Designing a nanobody against a Streptomycetaceae hemerythrin-like domain-containing protein

Target sequence, possibly one domain of the protein: MHRRRRILEVSGGHRTRGGHAMSRRPDILGEFTADHRAVTELLARIDDAPEGAPARGELLGQLTDLLFSHCAAEEEHLFPVVQHDVPDGGSLVFTSIADHLAIGQYLSDLQGVGPGDPGFGTLYQGLAELVRRHLATEEEQVFPAARKALPAGARAALGERLRADRETVAEAGP

Starting nanobody: QVQLQESGGGLVQPGGSLRLSCAASGTTIRGGHTGWYRQAPGKERELVASIDNDDSTEYAESVEGRFTISRDNVKNTLYLQMNSLKPEDTAMYYCRDSPLFSWGQGTQVTVSS

A model of the two together, with the target as the first chain:
Amino acid sequence: MHRRRRILEVSGGHRTRGGHAMSRRPDILGEFTADHRAVTELLARIDDAPEGAPARGELLGQLTDLLFSHCAAEEEHLFPVVQHDVPDGGSLVFTSIADHLAIGQYLSDLQGVGPGDPGFGTLYQGLAELVRRHLATEEEQVFPAARKALPAGARAALGERLRADRETVAEAGP
Amino acid sequence: QVQLQESGGGLVQPGGSLRLSCAASGTTIRGGHTGWYRQAPGKERELVASIDNDDSTEYAESVEGRFTISRDNVKNTLYLQMNSLKPEDTAMYYCRDSPLFSWGQGTQVTVSS
Repeated sequence: MHRRRRILEVSGGHRTRGGHAMSRRPDILGEFTADHRAVTELLARIDDAPEGAPARGELLGQLTDLLFSHCAAEEEHLFPVVQHDVPDGGSLVFTSIADHLAIGQYLSDLQGVGPGDPGFGTLYQGLAELVRRHLATEEEQVFPAARKALPAGARAALGERLRADRETVAEAGP
Repeated sequence: QVQLQESGGGLVQPGGSLRLSCAASGTTIRGGHTGWYRQAPGKERELVASIDNDDSTEYAESVEGRFTISRDNVKNTLYLQMNSLKPEDTAMYYCRDSPLFSWGQGTQVTVSS
């Protein structure tokens, strides 16, 4: 079975998203933290793949898709509220967008480079270092500031919006 | 898809001013932030200024106090007013609603003696 059906994996719950789901579903910060863990695991798998192996290229493709999806979702759903509701949030968001710019440039550069090509290792290591620092900065600065400034209900509602958008994109395909 | 078209670049003396324009056609689909970016020859692209849907603004330190980003929602146009221009501001300037997607032509700003 190549394509896993998108069976929603409800964190912490065994049932559908009825009345109990609203107390156990992650808010938007939990969703993005889970994305960060998925990104970190892909980085580790790429690091462990043999040099030049086709699997490195396949994993980089998965990482690219996840990073674009994750970063775009932050820009759409989280950063606007952080900029307005978090003290000094504009500065935090500006820095995060600058990191997204740099990530995008690395991913673009890697698009034309196969895993066996001489430049792959250097470009990939630059990307990996940048991504790890960016994720850590968000978890250490952006997410805690958002958690402090935004009511739990607002963060939960943002999480529901994010999940709804992801379901729509997944159903539409590319 | 929304297209963002930059204009207003040119040649200017140090200390001079320019106003860049970014016209949007269609509806912006991505992100809550629209910004101006620049790339000087031989350098990485950098975020210069950003504005969100509520007109809150942020600037790179190198341009703060000299550049002003603004929006005209009637014209669906974003502006970058650049004052006290320096040779270091010489770059191709781009307007984007996210840094994650393909870049257009840009508009060249050249500040020279």

The site is mostly helical, with hydrophobic target residues such as Phe68, Phe79, Phe94 and Ile97 alongside polar Glu75 and Gln83. The nanobody meets it with its three CDR loops and part of its framework. Structures and binding outcomes here are model predictions, and experiments might show otherwise. Numbering runs sequentially along each chain, without an antibody scheme. Changed residues always belong to the binder, and the residues they touch belong to the target.

1. Q: In CDR2, Asp52 hydrogen-bonds to target Gln83 and Asp54 to His84, while CDR3's Leu100 rests against Phe68, Cys71, Ala72, Glu75 and His100. What do Asp52Asn, Asp54Glu and Leu100Phe do?

A: The calculation strongly disfavors them relative to the start. Glu54 keeps its bond, but Asn52 only grazes Gln83, and Phe100 trades Ala72, Glu75 and His100 for Ile103 and Gly104. The ring may fit poorly, though no change is isolated.

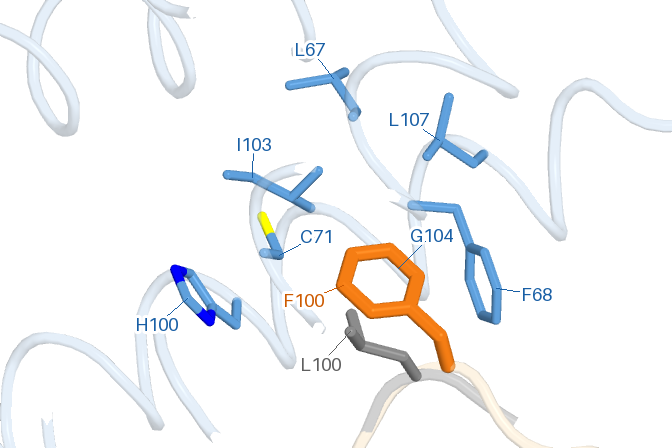
Leu100Phe near target Phe68, Cys71 and Ile103, with the old side chain gray, the new orange and target residues blue. Dashes in these pictures mark polar contacts in a single prediction; the description keeps to bonds found in a majority of the models.

2. Q: CDR2's Glu58 lies against target Gly90 and Phe94, CDR3's Ser98 hydrogen-bonds to Glu75, and Asp52 to Gln83. How do Asp52Asn, Glu58Leu and Ser98Gly compare with the start?

A: This design is favored and becomes the best design so far. Asn52 bonds to Gln83 and His84, Leu58 adds Gln83 and Val93 to the old contacts, and Gly98 gives up its bond. The backbone of binder Thr57 also bonds to Gln83. Leucine plausibly suits this largely nonpolar patch better than a carboxylate.

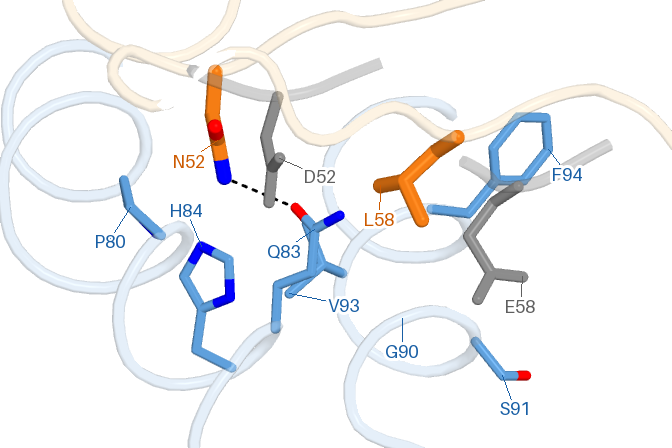
Glu58Leu and Asp52Asn beside target Gln83, His84, Val93 and Phe94.

3. Q: Within CDR2, Asn52 now bonds to target Gln83 and His84, Asn53 has no lasting contact, and Tyr59 brushes Phe94. What follows from Asn52Ala, Asn53Gly and Tyr59Phe?

A: The result is heavily disfavored against design 2. Ala52 loses both bonds, and binder Ser56 loses one to His84; contacts at 53 and 59 are unchanged. Lost polar contacts or a floppier loop could be responsible.

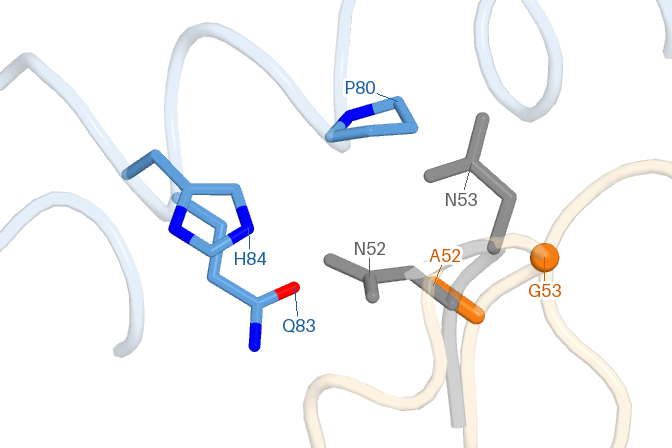
Asn52Ala and Asn53Gly with target Pro80, Gln83 and His84.

4. Q: His33 in CDR1 touches target Pro80, Val93 and Ile97 and hydrogen-bonds to Gln83. What about His33Tyr alone?

A: The calculation favors it, making this the best design so far. Tyr33 keeps those contacts, adds Glu75 and Phe79, and hydrogen-bonds to the Phe79 backbone. The longer side chain probably fills the space better while placing its hydroxyl near a polar partner.

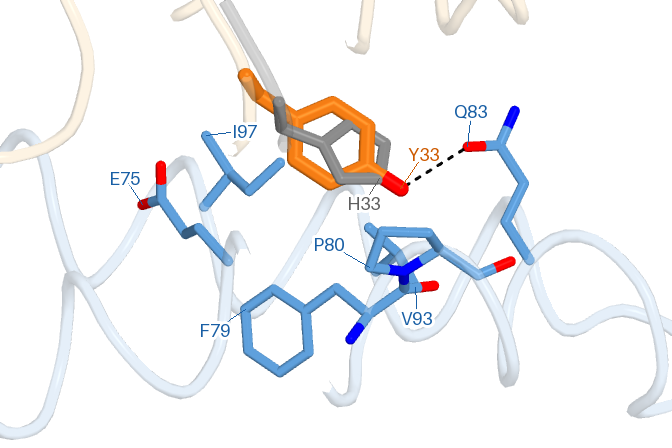
His33Tyr among target Phe79, Pro80, Gln83 and Ile97.

5. Q: CDR1's Gly32 skims target Glu75 and Glu76, CDR2's Asp55 has no stable partner, and CDR3's Phe101 covers Phe68, Gly104, Leu107 and Ser108. How do Gly32Asn, Asp55Gly and Phe101Gly fare?

A: They are disfavored against design 4. Asn32 bonds to the Glu75 backbone, while Gly101 loses the ring's contacts. That loss or the flexibility of two new glycines might matter, but the effects cannot be separated here.

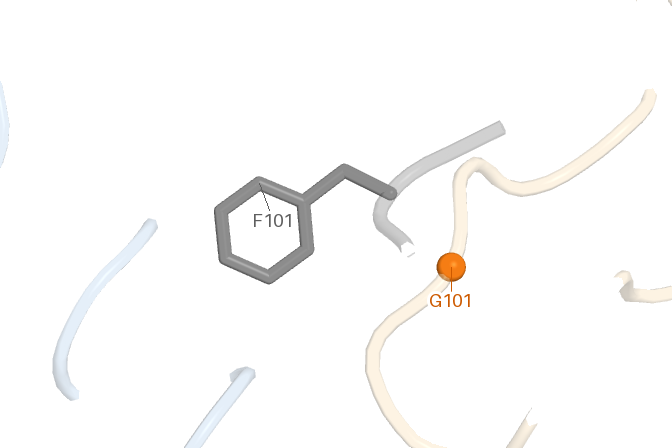
Phe101Gly, with the old binder laid onto the new pose and no target residue close enough to draw.

6. Q: Tyr33 bonds to target Phe79 and Gln83, Tyr59 grazes Phe94, and Phe101 covers the patch around Phe68. What happens with Tyr33Phe, Tyr59Leu and Phe101Thr?

A: The calculation disfavors them by a wide margin. Phe33 retains only Ile97, Leu59 still grazes Phe94, and Thr101 makes no lasting contact. The missing hydroxyl at 33 is a likely contributor, since both hydrogen bonds disappear.

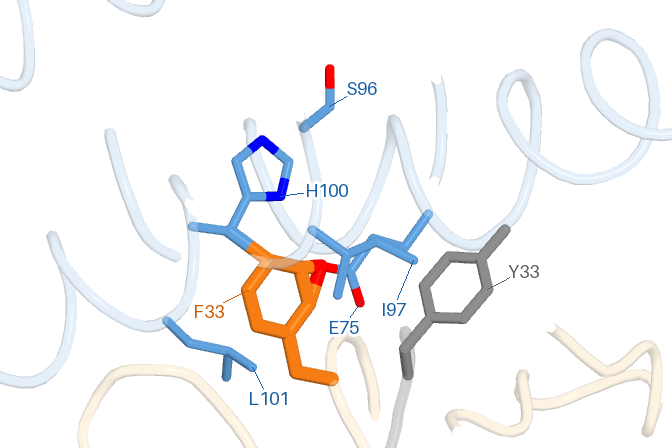
Tyr33Phe near target Glu75, Ile97 and His100, with the old binder laid onto the new pose.

7. Q: Again Gly32 skims target Glu75 and Glu76, Asp55 lacks a partner, and Phe101 covers its patch. What of Gly32Arg, Asp55Gly and Phe101Ser?

A: This combination is disfavored. Arg32 meets Glu75 and Pro80 and forms a salt bridge with Glu76, while Ser101 disengages. The new charge pair apparently fails to offset the costs of the set.

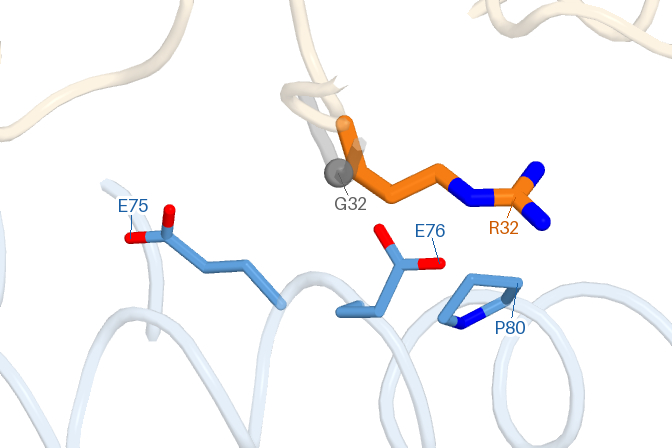
Gly32Arg beside target Glu75, Glu76 and Pro80.

8. Q: CDR1's Arg30 forms a salt bridge with target Glu76, Asn52 by now only brushes Pro80 and Gln83, and Leu58 contacts Gln83, Gly90, Val93 and Phe94. Where do Arg30Gln, Asn52Ser and Leu58Tyr lead?

A: To a strongly disfavored design. The nanobody cannot be placed reliably on the target, so there are no contacts to explain why.

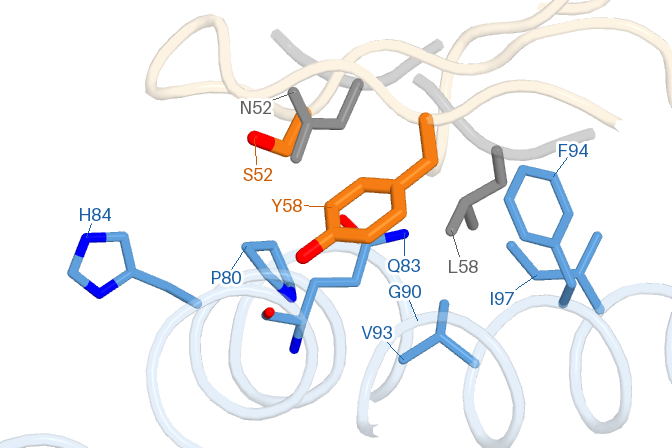
Leu58Tyr and Asn52Ser with target Gln83, Val93 and Phe94.

9. Q: CDR2's Ser56 grazes target Gln83, CDR3's Pro99 sits against Cys71 and Ala72, and Phe101 covers the Phe68 patch. What do Ser56Gly, Pro99Ala and Phe101Gly bring?

A: The calculation has no clear preference, and design 4 stays. Gly56 still grazes Gln83, Gly101 loses contact, and Ala99 touches His100 and bonds through its backbone to Glu75. Replacing proline frees a backbone NH, which may compensate, or the ring at 101 may simply matter little.

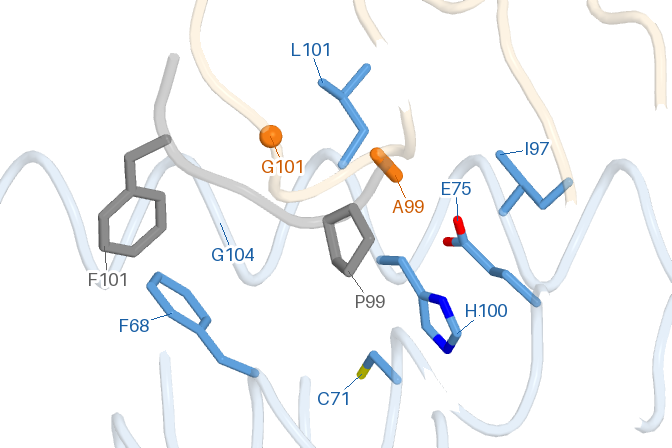
Pro99Ala and Phe101Gly with target Phe68, Glu75 and His100.

10. Q: Gly32 skims target Glu75 and Glu76, Leu58 lies on the Val93 and Phe94 patch, and CDR3's Arg96 forms a salt bridge with Glu75. How do Gly32Asn, Leu58Lys and Arg96Lys perform?

A: They are sharply disfavored, and no dependable binding arrangement emerges. A charge at 58 could be costly against a nonpolar patch, but without contacts this remains conjecture.

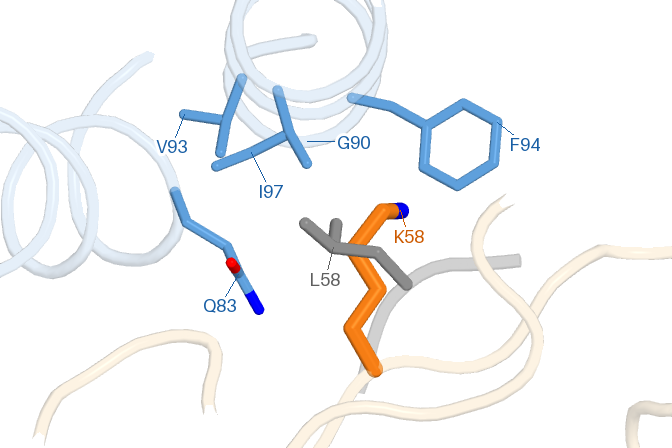
Leu58Lys near target Gly90, Val93 and Phe94.

11. Q: Phe101 contacts target Phe68, Gly104, Leu107 and Ser108. What does adding a hydroxyl through Phe101Tyr do?

A: It comes out about even, so phenylalanine stays. Tyr101 merely brushes Phe68, suggesting that the original packing contributes less than its extent implies.

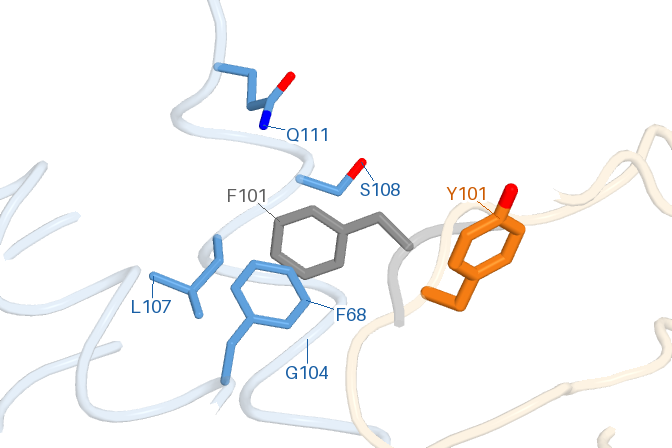
Phe101Tyr with target Phe68, Leu107 and Ser108.

12. Q: Arg96 pairs with target Glu75. What is the effect of Arg96Gln?

A: It is neither favored nor disfavored to any clear degree, and arginine stays. Gln96 has no lasting contact. Perhaps the salt bridge only just repays the cost of stripping water from its charges.

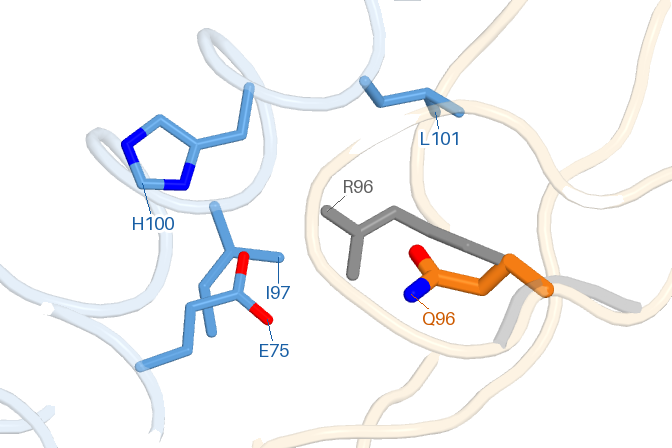
Arg96Gln near target Glu75, Ile97 and His100.

13. Q: Leu58 contacts target Gln83, Gly90, Val93 and Phe94, Arg96 pairs with Glu75, and Pro99 meets Cys71 and Ala72. What comes of Leu58His, Arg96Tyr and Pro99Tyr?

A: The calculation strongly disfavors the trio. Tyr96 bonds to Glu75 and reaches Ile97 and Leu101, but His58 keeps only Gly90 and Phe94, Tyr99 scarcely meets Ala72, and binder Thr57 loses its Gln83 bond. The rings may keep the loops from seating well.

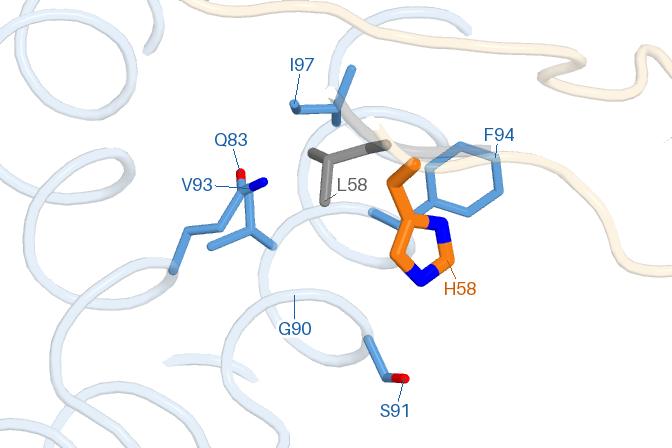
Leu58His beside target Gln83, Gly90 and Phe94.

14. Q: CDR1's Thr28 and CDR2's Asp54 have no stable partners at this stage, and Gly32 skims target Glu75 and Glu76. How do Thr28Ile, Gly32Tyr and Asp54Ala fare?

A: Favored over design 4, they give the best design so far. Tyr32 lies against Glu76 and Pro80, while Ile28 and Ala54 make no lasting contact. An aromatic ring against proline is a plausible gain, though indirect effects of the other changes remain possible.

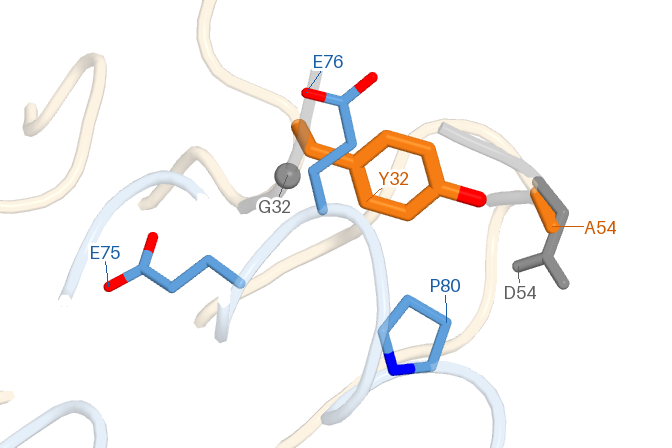
Gly32Tyr and Asp54Ala with target Glu75, Glu76 and Pro80.

15. Q: Tyr33 bonds to target Phe79 and Gln83, Leu100 nestles among Leu67, Phe68, Cys71, His100, Ile103 and Gly104, and Phe101 touches Thr64, Phe68 and Leu107. What about Tyr33Lys, Leu100Arg and Phe101Tyr?

A: Against design 14, they are heavily disfavored. The nanobody shifts, with Lys33 forming a salt bridge to Glu75 and touching His100 and Leu101, while binder Arg100 and Tyr101 disengage. Charged side chains probably suit these largely hydrophobic sites poorly.

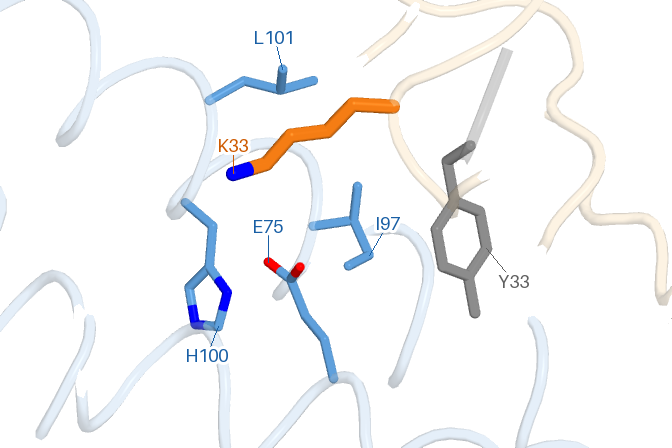
Tyr33Lys near target Glu75, His100 and Leu101, with the old binder laid onto the new pose.

16. Q: Tyr33 contacts target Glu75, Phe79, Pro80, Val93 and Ile97, with hydrogen bonds to Gln83 and the Phe79 backbone. What does Tyr33Ile do?

A: It is strongly disfavored by the calculation. Ile33 keeps Glu75, Phe79 and Ile97 but neither bond, and binder Tyr32 loses Pro80. Hydrophobicity alone seems unable to replace tyrosine's reach and hydroxyl.

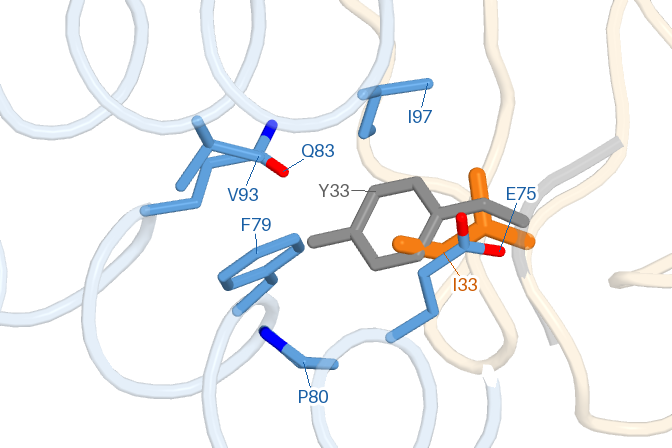
Tyr33Ile among target Phe79, Pro80, Gln83 and Ile97.

The overall best is design 14, which carries Thr28Ile, Gly32Tyr, His33Tyr, Asp52Asn, Asp54Ala, Glu58Leu and Ser98Gly. The calculation strongly favors it over the start and predicts its interface with confidence.

Final sequence: QVQLQESGGGLVQPGGSLRLSCAASGTIIRGYYTGWYRQAPGKERELVASINNADSTLYAESVEGRFTISRDNVKNTLYLQMNSLKPEDTAMYYCRDGPLFSWGQGTQVTVSS

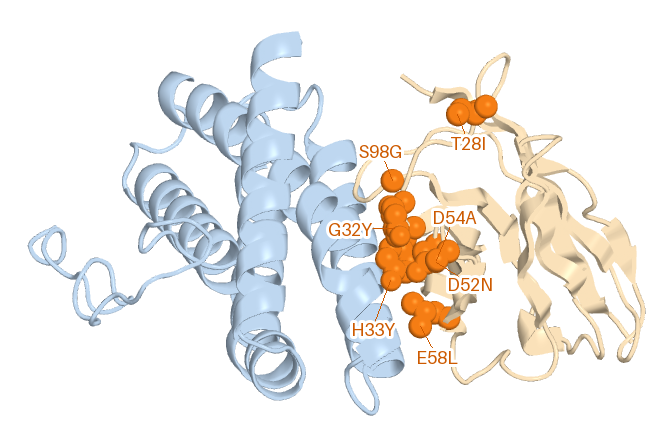
The final complex, with the target pale blue, the binder pale orange and side chains that differ from the start as orange spheres.

What does this target want from a binder? The predictions most clearly favor tyrosine at binder position 33, combining aromatic packing with hydrogen bonds to target Gln83 and the Phe79 backbone. On evidence from combined changes, they also favor leucine at 58 against Val93 and Phe94, leucine at 100 between Phe68 and Ile103, and tyrosine at 32 against Pro80. The binder's framework residues Tyr37, Arg45, Leu47 and Ala60, never varied, complete the interface along the target helix from Phe94 to Gln105.

Binder positions 96 and 101 look more tolerant despite their contacts, accepting glutamine and tyrosine respectively. The predictions argue against replacing Tyr33 and, less certainly, against charges or rings at 58 and 100. They favor well-fitted nonpolar packing with well-placed hydrogen bonds over new salt bridges gained at the expense of that fit.